Interviewer: What surface of the target does this binder cover?

Designer: A mostly helical patch of the bacterial regulatory protein RecX, where nonpolar side chains lie between positive and negative charges. The 85-residue minibinder meets it with its third and fourth helices. All structures and binding effects here are computed, not measured.

Interviewer: The target sequence is MEMVMARKNVGKSGETGERSVDHDMMLQSRSENNDQEKFAEYVKAHGAESQFLTLEDERHLLRAAVARFDISFDEARWLASGILLESGVALESDLDSKIEGVLQRFAKTGKKVTKAEFEDAVAIYRIWAKKGIGNLQVREKLKRIIENNPWKVGRSRYLRSRRWFRKIDSD

The starting binder is MNEDDRKAIRILREFREEYREFRRNGEPDEEAFKELIARLKEILENSDSLSSSLRSHLEIALDFSDDGDLELVFVIIDRFLDRLA

Computed backbone of the complex, before any changes:
Amino acid sequence: MEMVMARKNVGKSGETGERSVDHDMMLQSRSENNDQEKFAEYVKAHGAESQFLTLEDERHLLRAAVARFDISFDEARWLASGILLESGVALESDLDSKIEGVLQRFAKTGKKVTKAEFEDAVAIYRIWAKKGIGNLQVREKLKRIIENNPWKVGRSRYLRSRRWFRKIDSD
Amino acid sequence: MNEDDRKAIRILREFREEYREFRRNGEPDEEAFKELIARLKEILENSDSLSSSLRSHLEIALDFSDDGDLELVFVIIDRFLDRLA
């Protein structure tokens, strides 16, 4: 019931009622709120059809916000994120940030991620994504995240090499 | 393996068995899980001697517990325990 427009920043546009207010200005303020409501309905109809939303899917939603609903990029990202999280949709952009945090905890002491820890992170990501992304794609993603950080990878216990990591193909 | 590690691993094994029982019966014993989590938090907060790997896994598991995600707590614990010789 607390239909709360996120941030109440939208409410700032409501300062207009304090004196002889131009009727057209009141209609403009309602029009801006109407665009946010229309975008919210669009996100529910098109963004929540699956349990996992890719980066590409998110980009499509944000482009629609800017092009069709007269909503700023930041407002659209914030509104869409809130709606999708309430709907139980996993966002690839959010999961990528969260798994980097997990990997950072593993790498905290030795600046190294072991093969076992890498496999733990794969399992976590796949559960978060509700299996909306394939095992190979998750491994390629985590390889890129590790490579973009100052972390090394551990040697395989039985192979005594880092070949297990190098063989992950990000084609 | 030091005394704090042994205490934590014992609690992790209790957690794993409690979760397996929950899956068999379909109903979680919420008080049992809360107590096991509280015991793990106490060790993490009061111990200077936990091994690095165990500390990292406990920190991640407790983050999942704070989020209410018992499945991920179990997954991390189960995978860690499976690797112990």

What does the first step, E59R, do?

Designer: Predicted binding is much weaker. In the binder's third helix, Glu59 forms salt bridges with the target's Arg105 and Lys108. Arginine loses both and puts a positive charge beside Arg105, so repulsion is a likely cause. The starting design remains the running best.

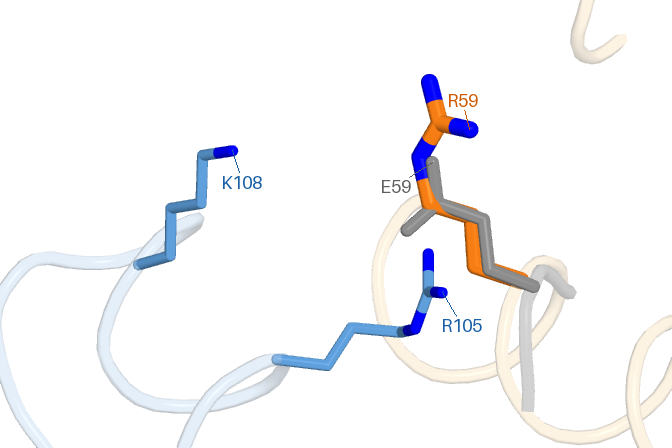
E59R is shown with target Arg105 and Lys108, with the old side chain gray, the new one orange and the target's residues blue. Here and below, any dashes link polar atoms that lie close in one sampled model; some don't hold up in repeat predictions, and the text doesn't count them.

Interviewer: What about D63Y, a turn further along?

Designer: It is predicted to bind far worse. Binder Asp63 also pairs with target Arg105. Tyrosine lies against that arginine but cannot balance its charge, and binder Glu59 loses its hold on Arg105 too. Asp63 stays.

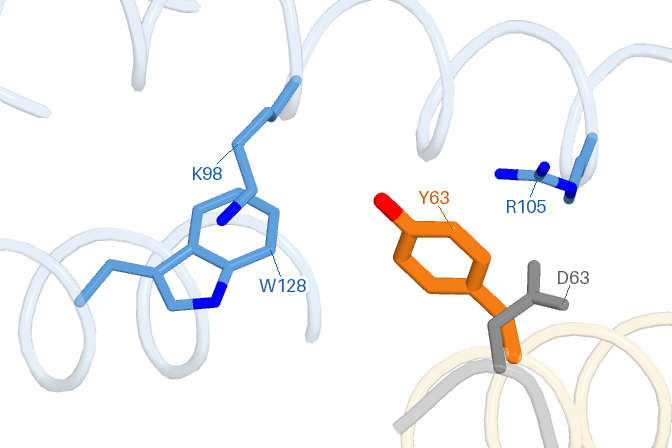
D63Y is shown with target Lys98, Arg105 and Trp128.

Interviewer: And H57Y, in the same helix?

Designer: That mutation is expected to enhance affinity. Binder His57 touches target Phe106 and hydrogen bonds to Asp120. Tyrosine keeps both interactions and also rests against Glu117 and Asp120. Its longer aromatic side chain probably covers more surface while still offering a hydrogen bond donor. This becomes the running best.

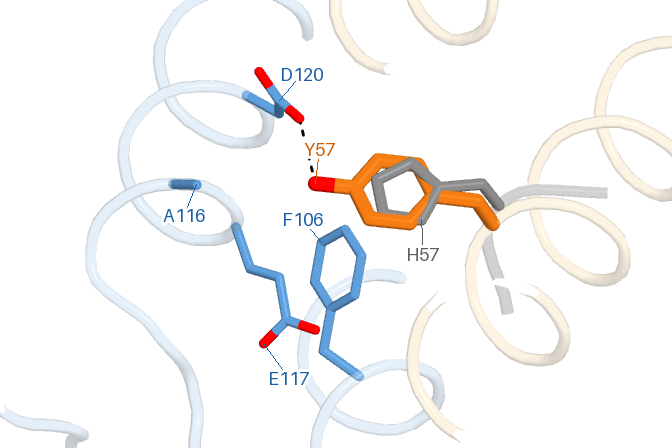
H57Y is shown with target Phe106, Ala116, Glu117 and Asp120.

Interviewer: How does R83W fare on that background?

Designer: Predicted binding is far weaker. Arg83, in the binder's fourth helix, touches target Ala116 and forms a salt bridge with Asp120. Tryptophan keeps Ala116, reaches Glu119 and hydrogen bonds to Asp120, but a neutral ring seems a poor substitute for a positive charge among these acids. Arginine is retained.

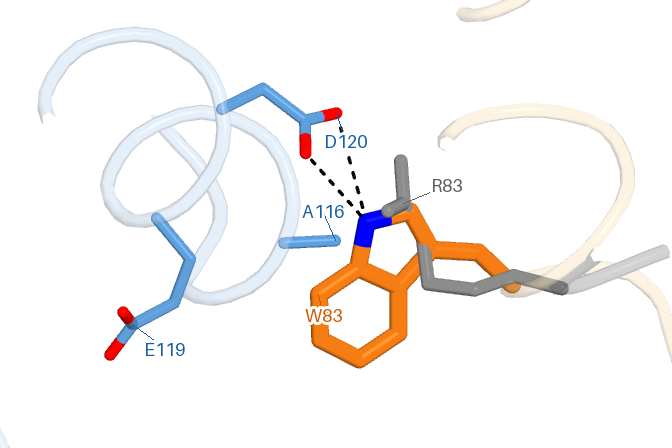
R83W is shown with target Ala116, Glu119 and Asp120.

Interviewer: What happens with S52D?

Designer: Expected affinity hardly changes. Ser52, in the binder's third helix, only grazes target Thr109. Aspartate makes fuller contact, apparently to little benefit, and is not carried forward.

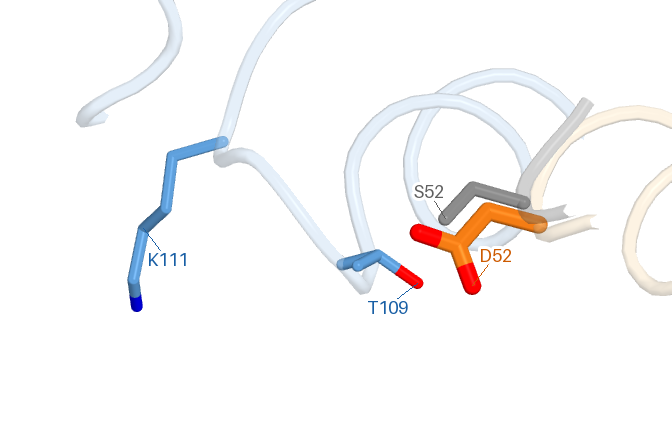
S52D is shown with target Thr109 and Lys111.

Interviewer: What does E59G do?

Designer: It is predicted to bind about as well as the running best, which stands. Glycine gives up the salt bridge and nearly all contact with target Arg105, and binder Ser56 loses a hydrogen bond to that residue's backbone. This suggests that E59R suffers more from the added positive charge than from the missing glutamate.

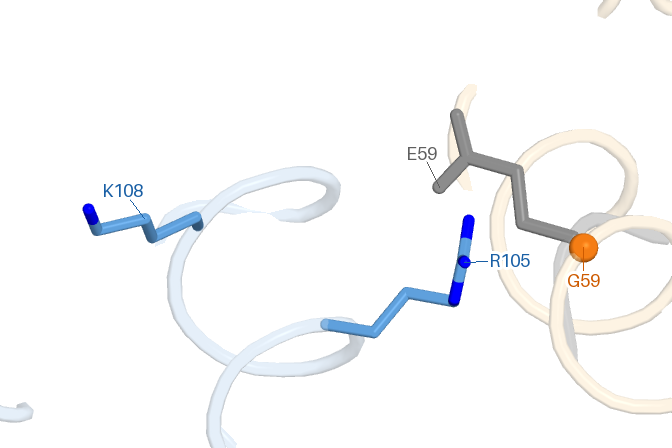
E59G is shown with target Arg105 and Lys108.

Interviewer: And L72M, in the fourth helix?

Designer: Predicted binding is stronger. Binder Leu72 sits against target Ile124, Ile127 and Trp128, and methionine meets the same residues. Its flexible, unbranched chain may fit this nonpolar patch more comfortably. Elsewhere, binder Ser52, Glu59 and Ile60 gain contact with target Gly110, Thr109 and Val102 respectively, while binder Ser56 loses its hydrogen bond and Tyr57 eases away from target Asp120. The running best now carries H57Y and L72M.

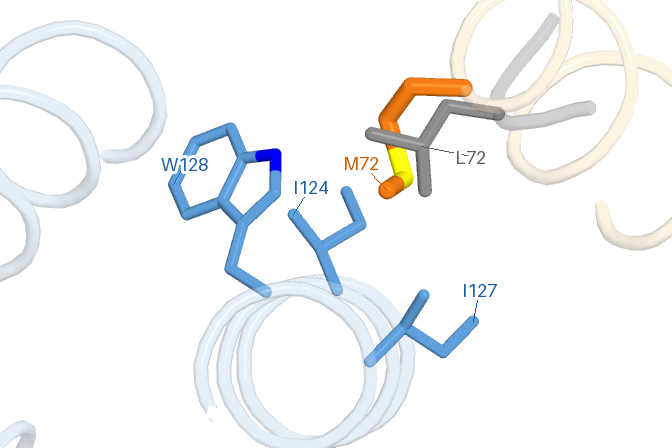
L72M is shown with target Ile124, Ile127 and Trp128.

Interviewer: How about I60M?

Designer: It is expected to reduce affinity sharply. Ile60, in the binder's third helix, nestles against target Val102, Arg105 and Phe106. Methionine reaches them all, but the binder shifts, and its Ser52, Tyr57 and Glu59 lose contacts. The longer chain may not fit without displacing the helix, and a new salt bridge from binder Glu71 to target Lys130 does not compensate. Ile60 stays.

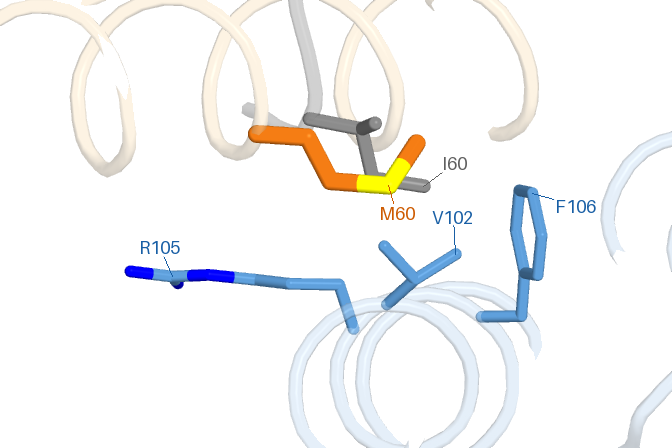
I60M is shown with target Val102, Arg105 and Phe106.

Interviewer: What comes of D63Q?

Designer: The design is predicted to bind worse, so aspartate remains. Glutamine loses the salt bridge to target Arg105 and finds no lasting partner. With both neutral replacements falling short, the negative charge at binder position 63 appears to matter.

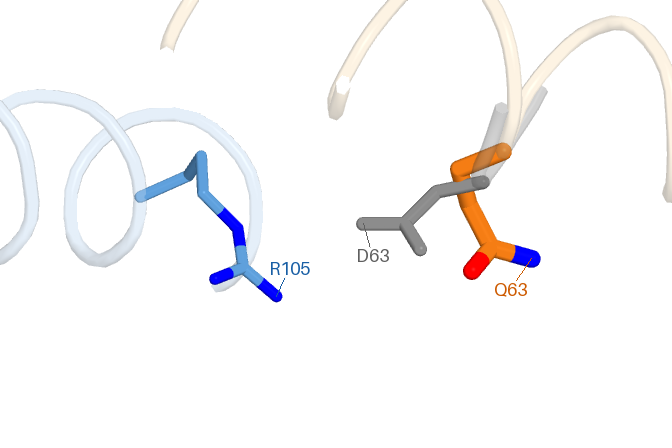
D63Q is shown with target Arg105.

Interviewer: And the step to S56E?

Designer: Predicted binding is much weaker. Ser56, in the binder's third helix, lies against target Phe106 and Thr109. Glutamate keeps those contacts but brings its charge near target Glu117, which probably repels it. Binder Tyr57 also loses touch with Glu117. Serine is kept.

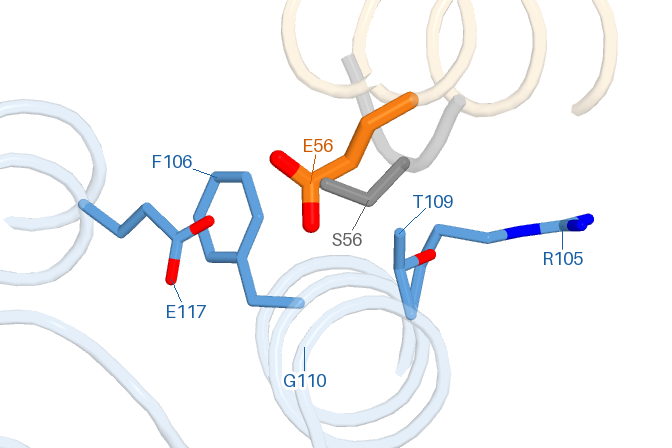
S56E is shown with target Arg105, Phe106, Thr109, Gly110 and Glu117.

Interviewer: What is the effect of R79L?

Designer: Predicted affinity is essentially level. Arg79, in the binder's fourth helix, leans on target Asp120 and Ala123 and forms a salt bridge with Asp120. Leucine loses the bridge but keeps both contacts and adds Ile124, so nonpolar packing may make up for the charge. The running best is unchanged.

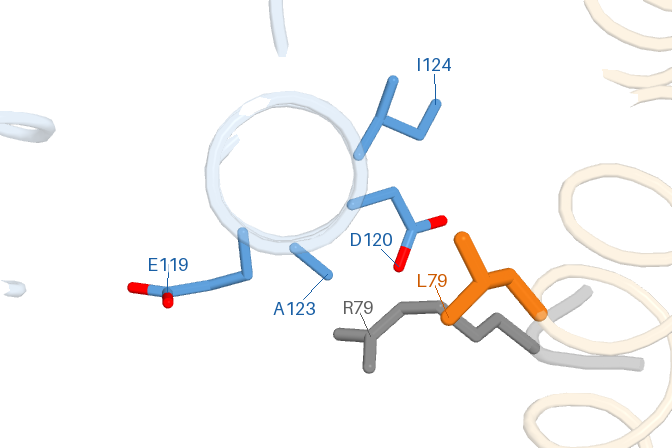
R79L is shown with target Glu119, Asp120, Ala123 and Ile124.

Interviewer: And R79S?

Designer: That one is predicted to bind far worse and is dropped. Serine hydrogen bonds to target Asp120 but loses both the salt bridge and the packing against Asp120 and Ala123. Taken with leucine, this suggests the position needs enough bulk to cover that surface.

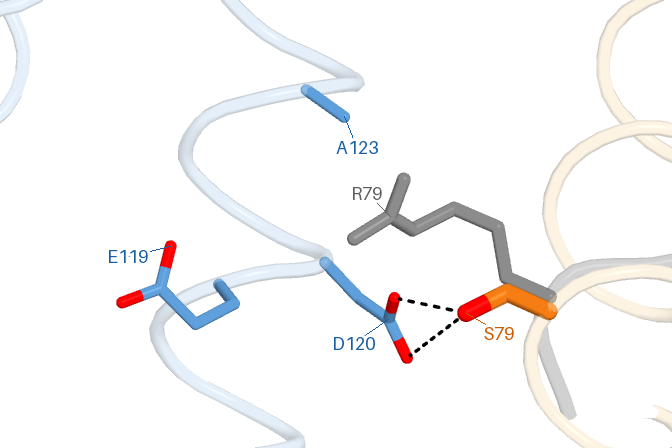
R79S is shown with target Glu119, Asp120 and Ala123.

Interviewer: What does D69A do?

Designer: It leaves predicted binding about the same and is not adopted. Asp69, in a binder loop, hydrogen bonds to target Trp128, while alanine makes no stable contact. That bond seems to contribute little, perhaps because water can replace it.

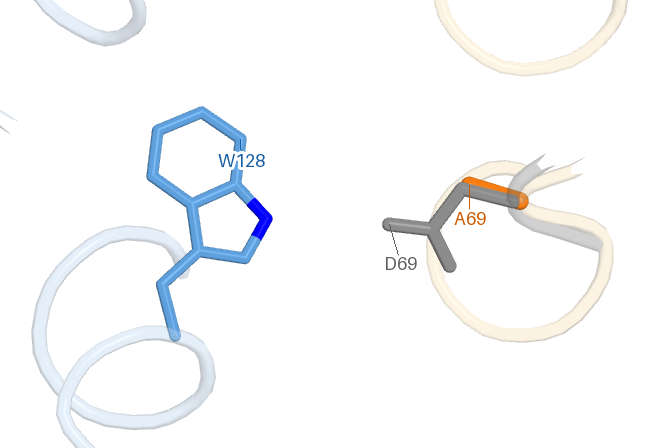
D69A is shown with target Trp128.

Interviewer: How does M72I compare?

Designer: A large reduction in affinity is expected. Isoleucine still meets target Ile127 and Trp128 but loses Ile124, and binder Ser52, Arg55 and Ser56 lose contacts as well. Leucine and methionine both reach Ile124, so branching next to the backbone may be the wrong shape here. Met72 stays.

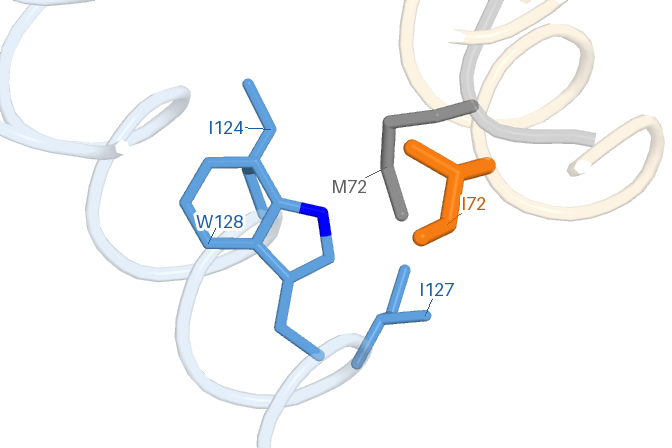
M72I is shown with target Ile124, Ile127 and Trp128.

Interviewer: What about I60A?

Designer: Predicted binding barely moves, so the running best stands. Alanine keeps target Val102 and Arg105 but loses Phe106, while binder Ser52 gains a hydrogen bond to the backbone of target Thr109. Given the methionine result, this position seems to tolerate shrinking better than lengthening.

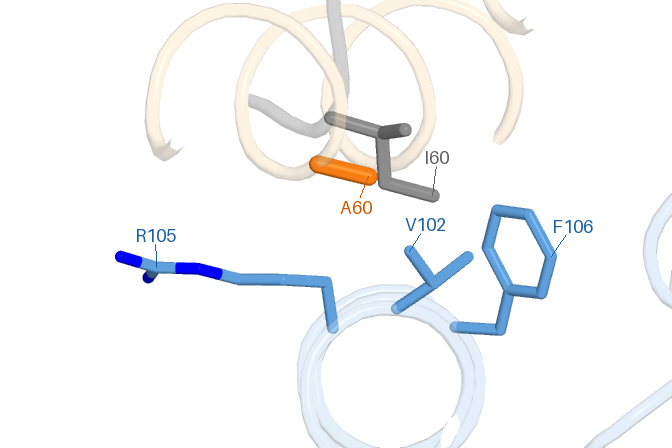
I60A is shown with target Val102, Arg105 and Phe106.

Interviewer: And F64L?

Designer: It is predicted to bind about equally well and is not kept. Phe64, in the binder's third helix, touches target Val102, Ile124 and Trp128, whereas leucine retains only Trp128. Binder Ser53 gains a hydrogen bond to target Glu117, but the contacts do not clearly explain why the loss costs so little.

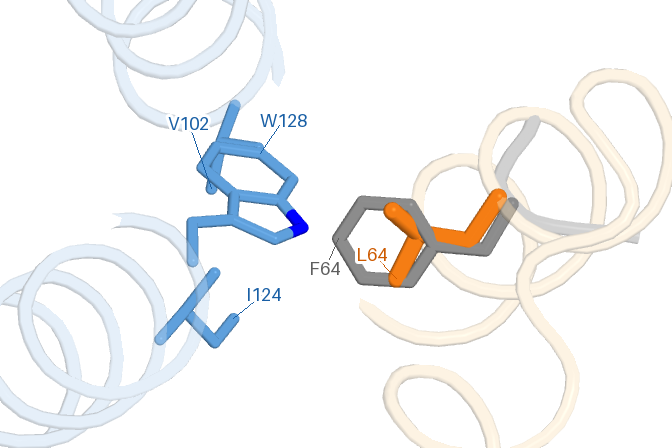
F64L is shown with target Val102, Ile124 and Trp128.

Interviewer: Which design is best overall?

Designer: The one carrying H57Y and L72M. It is predicted to bind far better than the start, and its interface is modelled with confidence. Its sequence is MNEDDRKAIRILREFREEYREFRRNGEPDEEAFKELIARLKEILENSDSLSSSLRSYLEIALDFSDDGDLEMVFVIIDRFLDRLA

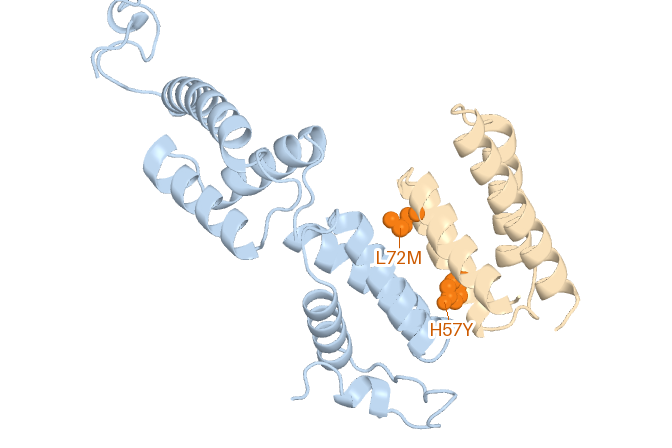
The final complex is shown with the target pale blue, the binder pale orange and the side chains that differ from the start as orange spheres.

Interviewer: So what does this target want from a binder?

Designer: The predictions favor matching its charges and fitting the nonpolar surface between them. On the binder, that means aspartate at 63 facing target Arg105, and arginine at 83 facing target Asp120. Tyrosine at 57 covers target Phe106 and hydrogen bonds to Asp120, while methionine at 72 spans target Ile124, Ile127 and Trp128. Position 79 appears to need bulk, from either arginine or leucine, and position 60 takes isoleucine or alanine.

The single replacements at binder positions 52, 64 and 69 make little predicted difference. What the predictions disfavor is a positive charge at 59, a negative one at 56, neutral replacements at 63 or 83, methionine at 60, isoleucine at 72 and a side chain as small as serine at 79.